# A minibinder for an Enterococcus LytR/AlgR response regulator

The target is a LytR/AlgR family response regulator, a transcription factor from Enterococcus, and the sequence may cover just one of its domains. The site spans strands and loops, with hydrophobic patches set among charged side chains.

Target sequence: MYRCANQRYLDTILPTREQIRIKSGPINTKLFVDEILFFESSPVPHKVIVHLENRMLEYNGKIKEIESFSPSFYRCHQSFVVNVDNICSINKKERTILMSNGEKCLVSTRSLKKLLIAFSKGA

Starting binder, 74 residues: GLREVLERFERLARENADEVFGPPTDGEMEVHLFRLIRAMLLAAGLASEYPPSRGRVRAFVAEMKRRRAEARAQ

The predicted pose of the binder on its target:
Amino acid sequence: MYRCANQRYLDTILPTREQIRIKSGPINTKLFVDEILFFESSPVPHKVIVHLENRMLEYNGKIKEIESFSPSFYRCHQSFVVNVDNICSINKKERTILMSNGEKCLVSTRSLKKLLIAFSKGA
Amino acid sequence: GLREVLERFERLARENADEVFGPPTDGEMEVHLFRLIRAMLLAAGLASEYPPSRGRVRAFVAEMKRRRAEARAQ
Repeated sequence: MYRCANQRYLDTILPTREQIRIKSGPINTKLFVDEILFFESSPVPHKVIVHLENRMLEYNGKIKEIESFSPSFYRCHQSFVVNVDNICSINKKERTILMSNGEKCLVSTRSLKKLLIAFSKGA
Repeated sequence: GLREVLERFERLARENADEVFGPPTDGEMEVHLFRLIRAMLLAAGLASEYPPSRGRVRAFVAEMKRRRAEARAQ
């Protein structure tokens, strides 16, 4: 039996959406973690590119710091951090990761086993 | 500029060598090529939004051809 008080309780215990902040010069941007697909190193030193479904942003950052922003982030390659929850598929033979927007990321051989475990558990 | 693109290409090649002794797979080469093209467009100042889609890569090539033709006509 489902009651209004029961539904209100469930609403209050649901987690808020995780956010991170990125800074590019004077501009501060908030991003929802669940909308982030992956990060990659920029050709410009000291910059990172964050990829969303339909856009991407370059900001001042270091790829090595990104895993700590969320438990969903996994550094799959020296140049890539993926959101495991937004992986479409992993190609072990090609050593690539297909993201939900059709972009592909690299996965290093030493990171592949742990990534496959994380991907299969969904948590 | 060109030096930044060459440095980027060298970094990509080093990253592959550190992880794999053999040649990269076809999938890995596709990723490297796309990153290189995006780096070239950014360094040349031809991308208004980064990184470029496949349509923007085609537009980049067409624009570079047009600029070469204009420079020769002058």

All structures and effects on binding here are computed, not measured, and reflect how a predicted interface is judged.

In the starting design, binder helix 3 runs from target Glu94, across Leu106 and Phe80, to Glu40 and Pro43. Each round edits the parent, meaning the best design so far.

## The flanking helices

Round 1 changes arginine 3 to glutamate, and the design ranks about level with the parent. Neither side chain at this helix 1 position holds a steady contact with the target, which may explain why reversing the charge matters little here. The edit is not kept.

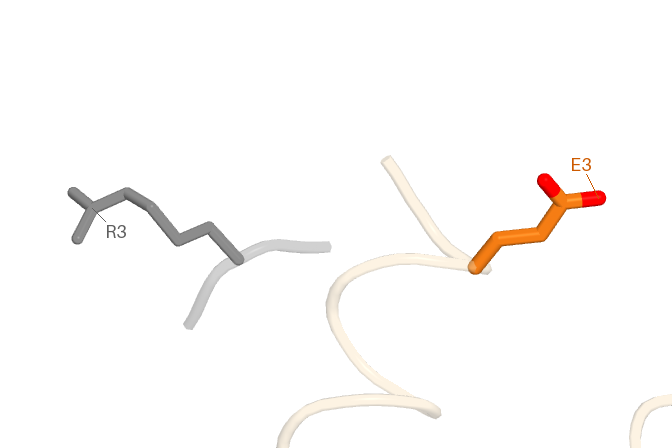
Arginine 3 to glutamate, with the old side chain gray and the new one orange; target residues, otherwise blue, are too distant to appear. Throughout, dashed lines are the polar contacts of just the one model drawn; some don't hold up in repeat predictions, and the text doesn't count them.

Round 2, tyrosine 50 to isoleucine, also leaves the ranking essentially unchanged. In helix 4, the tyrosine rests against target Ile49. The variant cannot be placed reliably, so it is unclear whether the smaller hydrophobic side chain takes over that contact. Tyr50 stays.

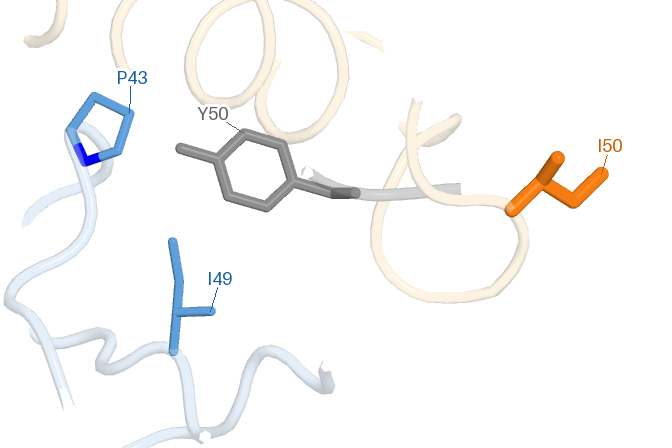
Tyrosine 50 to isoleucine, beside target Pro43 and Ile49.

## Helix 3 and its approach

In round 3, threonine 25 to histidine is disfavored by the calculation. Binder Thr25, in the loop before helix 3, packs against target Glu94 and hydrogen bonds to both its backbone and its side chain. The variant's pose is uncertain, but a bulky ring probably cannot reproduce the geometry of that short hydroxyl.

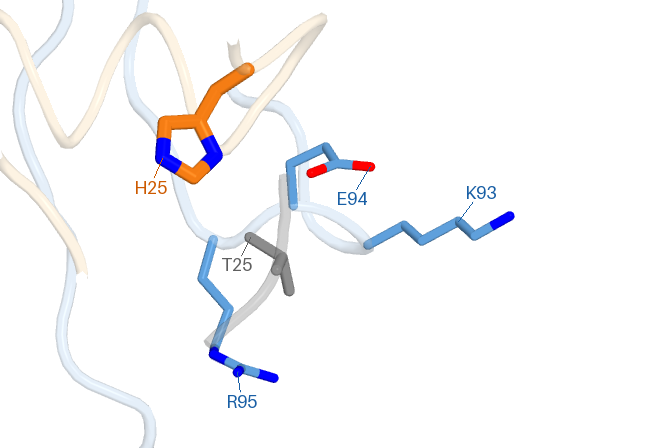
Threonine 25 to histidine, with target Lys93, Glu94 and Arg95.

Round 4 changes arginine 35 to glutamate and is predicted to diminish binding. From helix 3, the arginine forms a salt bridge with target Glu40, hydrogen bonds to the backbone and side chain of Ser41, and lies against Phe80. Glutamate yields no dependable pose, plausibly because it lacks the donors and brings negative charge toward Glu40.

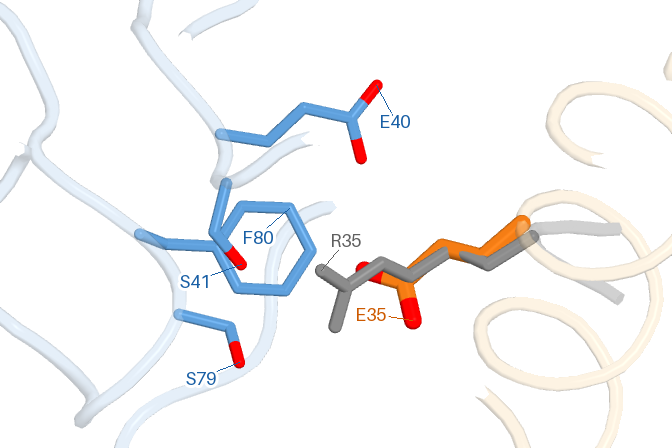
Arginine 35 to glutamate, with target Glu40, Ser41, Ser79 and Phe80.

Glutamate 28 to proline, in round 5, ranks lower. Binder Glu28, early in helix 3, pairs with target Arg95 and packs against both it and Leu106. The variant's contacts are unresolved, though proline cannot supply the salt bridge and may also alter the start of the helix.

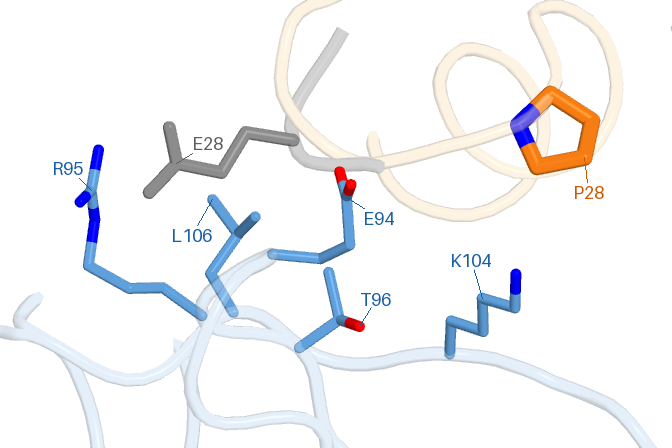
Glutamate 28 to proline, near target Glu94, Arg95 and Leu106.

Round 6 changes valine 20 to aspartate, with no appreciable shift in rank. The helix 2 valine only grazes target Thr109, and aspartate finds no lasting partner, so little seems to be lost. Binder Pro51 gains contact with target Ile49, but the starting design remains the parent.

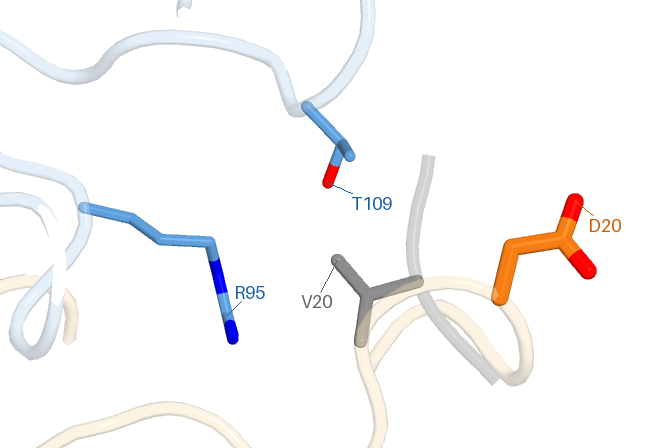
Valine 20 to aspartate, with target Arg95 and Thr109.

In round 7, histidine 32 to tyrosine is predicted to boost binding. Where the histidine in helix 3 merely brushes target Leu106, tyrosine packs against it, and the larger aromatic ring is a plausible cover for that hydrophobic side chain. Binder Arg54 also gains contact with target Met56, so the benefit may not be wholly local. This design becomes the parent.

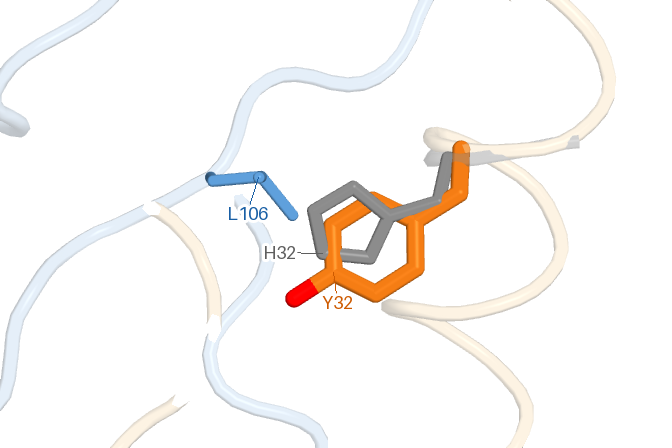
Histidine 32 to tyrosine, beside target Leu106.

## The polar contacts at target Glu94, Glu40 and Arg95

Round 8, threonine 25 to leucine, ranks far lower than the new parent. Leucine has no hydroxyl for the hydrogen bonds that threonine makes to target Glu94, and the complex is no longer modelled with confidence. Hydrophobic bulk appears to be a poor substitute in this loop.

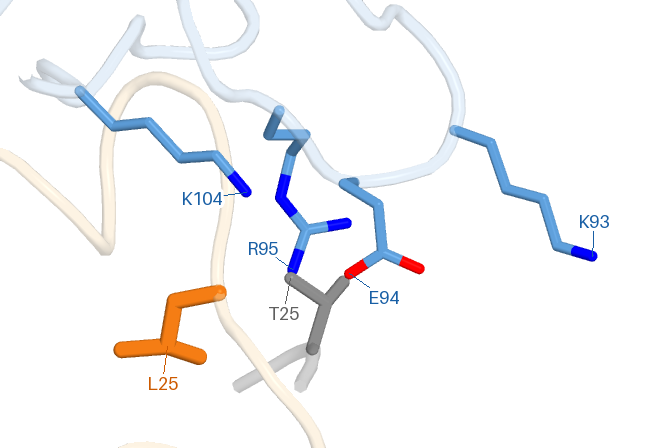
Threonine 25 to leucine, with target Lys93, Glu94, Arg95 and Lys104.

Round 9 tries threonine 25 to asparagine, which the calculation disfavors. Asparagine can donate hydrogen bonds, yet it gives no trustworthy pose against target Glu94. Taken with histidine and leucine, this suggests that polarity alone is insufficient and that threonine's compact shape and hydroxyl placement matter.

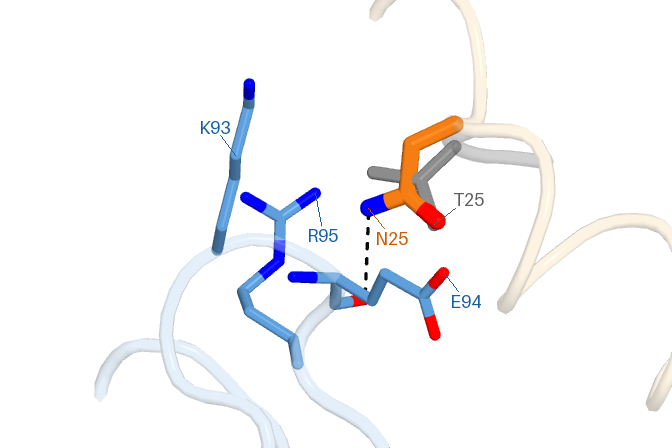
Threonine 25 to asparagine, with target Lys93, Glu94 and Arg95.

Arginine 38 to methionine, in round 10, is predicted to diminish binding. In the parent, this helix 3 arginine forms a salt bridge with target Glu40 and leans on Met56. Methionine keeps the Met56 contact and adds target Ile49, but gives up the salt bridge. The extra packing apparently does not repay the lost charge pair.

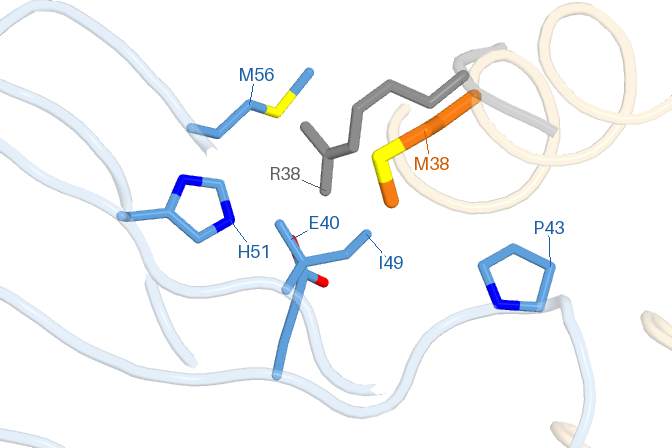
Arginine 38 to methionine, near target Glu40, Ile49 and Met56.

In round 11, arginine 35 to histidine is strongly disfavored. Histidine is shorter and mostly neutral, so it is unlikely to sustain arginine's network with target Glu40, Ser41 and Phe80, and no reliable pose emerges. Since both replacements rank lower, the position seems to need arginine's reach and positive charge.

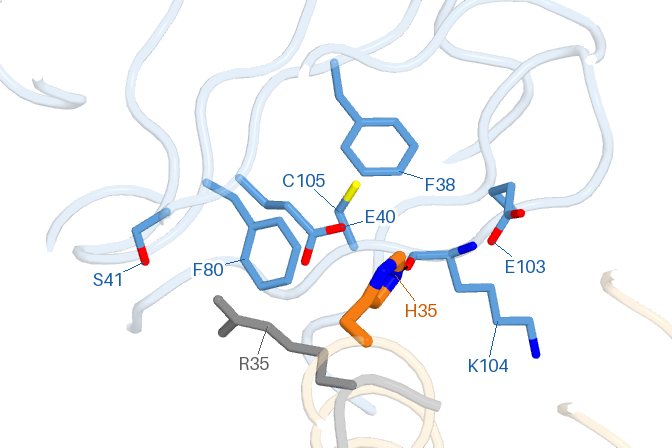
Arginine 35 to histidine, near target Glu40, Ser41, Phe80 and Glu103.

Round 12 combines glutamate 15 to aspartate with glutamate 28 to lysine, and the pair ranks far lower. Binder Glu15 in helix 1 scarcely reaches target Gln78, whereas Glu28 holds the salt bridge to target Arg95. Repulsion between lysine and that arginine is a reasonable suspect, but the pose is uncertain and neither edit is tested alone. The round 7 design remains the parent.

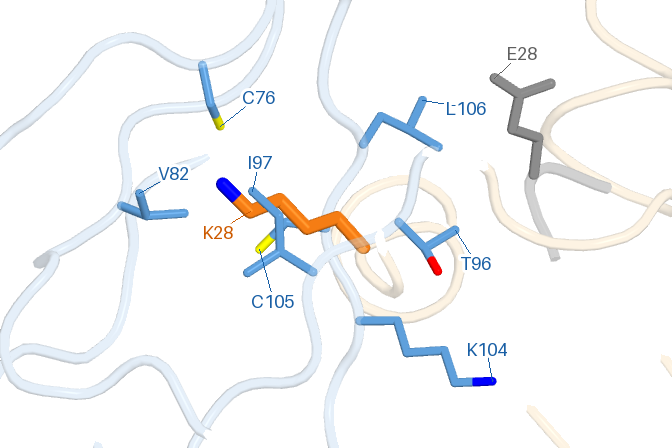
Glutamate 28 to lysine, near target Thr96, Lys104 and Leu106.

## The outer helices and the patch around target Pro43 and Met56

Round 13 pairs arginine 8 to tyrosine with proline 52 to arginine, and is strongly favored by the calculation. In helix 1, tyrosine packs against target Pro43, as arginine did. In helix 4, the proline's faint contact with target Met56 gives way to an arginine with no stable partner.

Elsewhere, the backbone of binder Glu15 gains a hydrogen bond to target Gln78, while binder Glu19 meets target His77 and bonds to the Gln78 backbone. Binder Tyr32, Tyr50 and Pro51 lose their packing against target Leu106, Glu58 and Met56, respectively. An aromatic ring may suit Pro43, or removing a proline may let helix 4 settle differently, but neither edit can be credited alone. Both are carried forward.

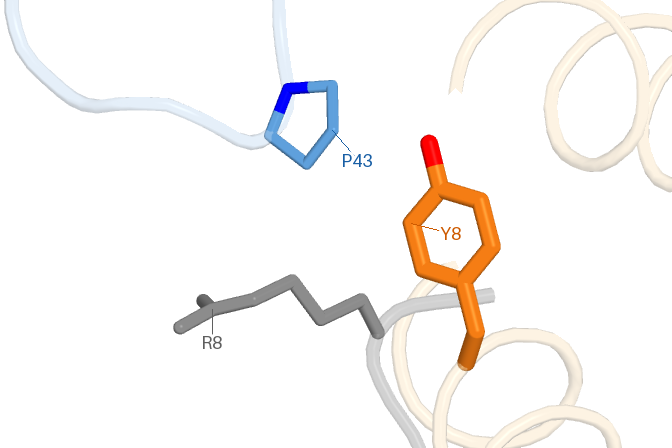
Arginine 8 to tyrosine, beside target Pro43.

With valine 20 to isoleucine, round 14 ranks lower. In this parent the valine packs against target Arg95, while isoleucine makes no persistent contact. Binder Tyr32 regains target Leu106, but the contacts of binder Glu15 and Glu19 with target His77 and Gln78 disappear. The added bulk may nudge helix 2 out of place.

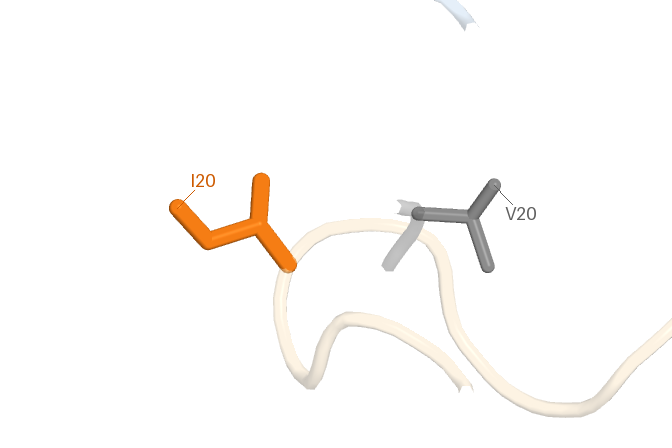
Valine 20 to isoleucine, with no target residue near enough to draw.

Round 15 changes arginine 38 to proline and is predicted to diminish binding sharply. The arginine now bridges to target Glu40 and Glu103 and packs against His51 and Met56. The variant has no well-defined pose; proline removes the charge and probably distorts helix 3 as well.

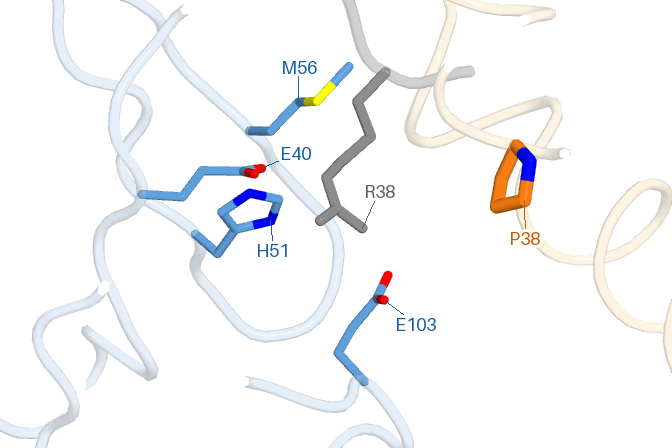
Arginine 38 to proline, with target Glu40, His51, Met56 and Glu103.

Leucine 42 to tryptophan, in round 16, is heavily disfavored. The helix 3 leucine sits against target Ile49 and Met56. Tryptophan keeps Ile49 but trades Met56 for Pro43, and binder Ala47 loses Met56 too. The large ring may crowd this patch and hold helix 4 away from it. The parent is unchanged.

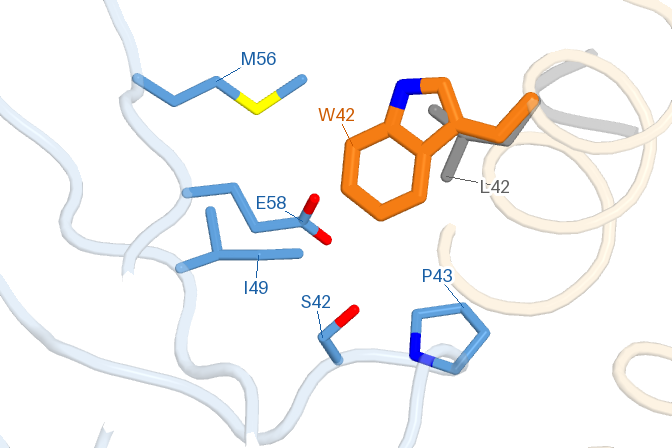
Leucine 42 to tryptophan, near target Pro43, Ile49 and Met56.

Round 17 returns to the edit of arginine 3 to glutamate, which ranks higher on this parent and is kept. Again, neither side chain engages the target steadily. Binder Glu30 gains packing against target Lys104, while binder Tyr8 leaves target Pro43, and binder Glu15 and Asn16 lose hydrogen bonds to target Gln78 and His77. These contacts do not readily explain the gain. The contrast with round 1 suggests that the effect depends on the surrounding sequence.

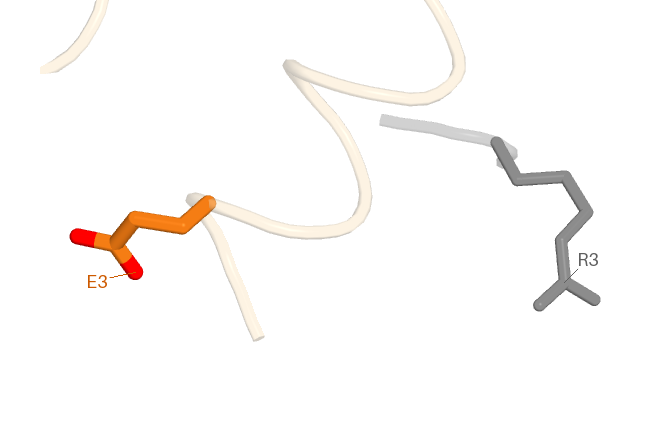
Arginine 3 to glutamate, with no target residue within drawing distance.

## The interface as a whole

The best design comes from round 17 and ranks far higher than the start. It carries arginine 3 to glutamate, arginine 8 to tyrosine, histidine 32 to tyrosine and proline 52 to arginine, and its interface is predicted with confidence.

Final binder: GLEEVLEYFERLARENADEVFGPPTDGEMEVYLFRLIRAMLLAAGLASEYPRSRGRVRAFVAEMKRRRAEARAQ

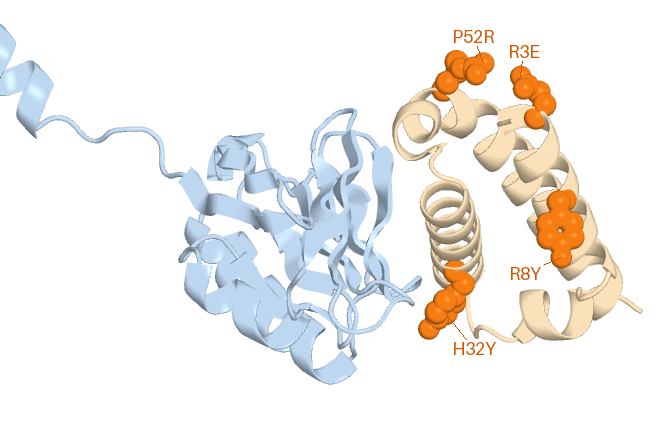
The final complex, with the target pale blue, the binder pale orange and side chains that differ from the start as orange spheres.

The predictions favor an interface carried by binder helix 3 and the loop before it. They prefer Thr25 for hydrogen bonding to target Glu94, an acidic Glu28 opposite target Arg95, and long, positive side chains in Arg35 and Arg38 around target Glu40. Binder Glu30 pairs with target Lys104, and binder Val31 covers target Phe80 and Leu106, though neither is tested by an edit.

For packing, the calculation favors an aromatic Tyr32, which touches target Leu106 in the final model, and a medium-sized Leu42 against target Ile49 and Met56. Binder Tyr8 and Arg52 are favored as a pair, and Glu3 in their company, although none holds a steady target contact in the final model. The predictions argue against replacing binder Thr25, removing or reversing the charges at positions 28, 35 and 38, putting proline at 28 or 38, and adding bulk at 20 or 42.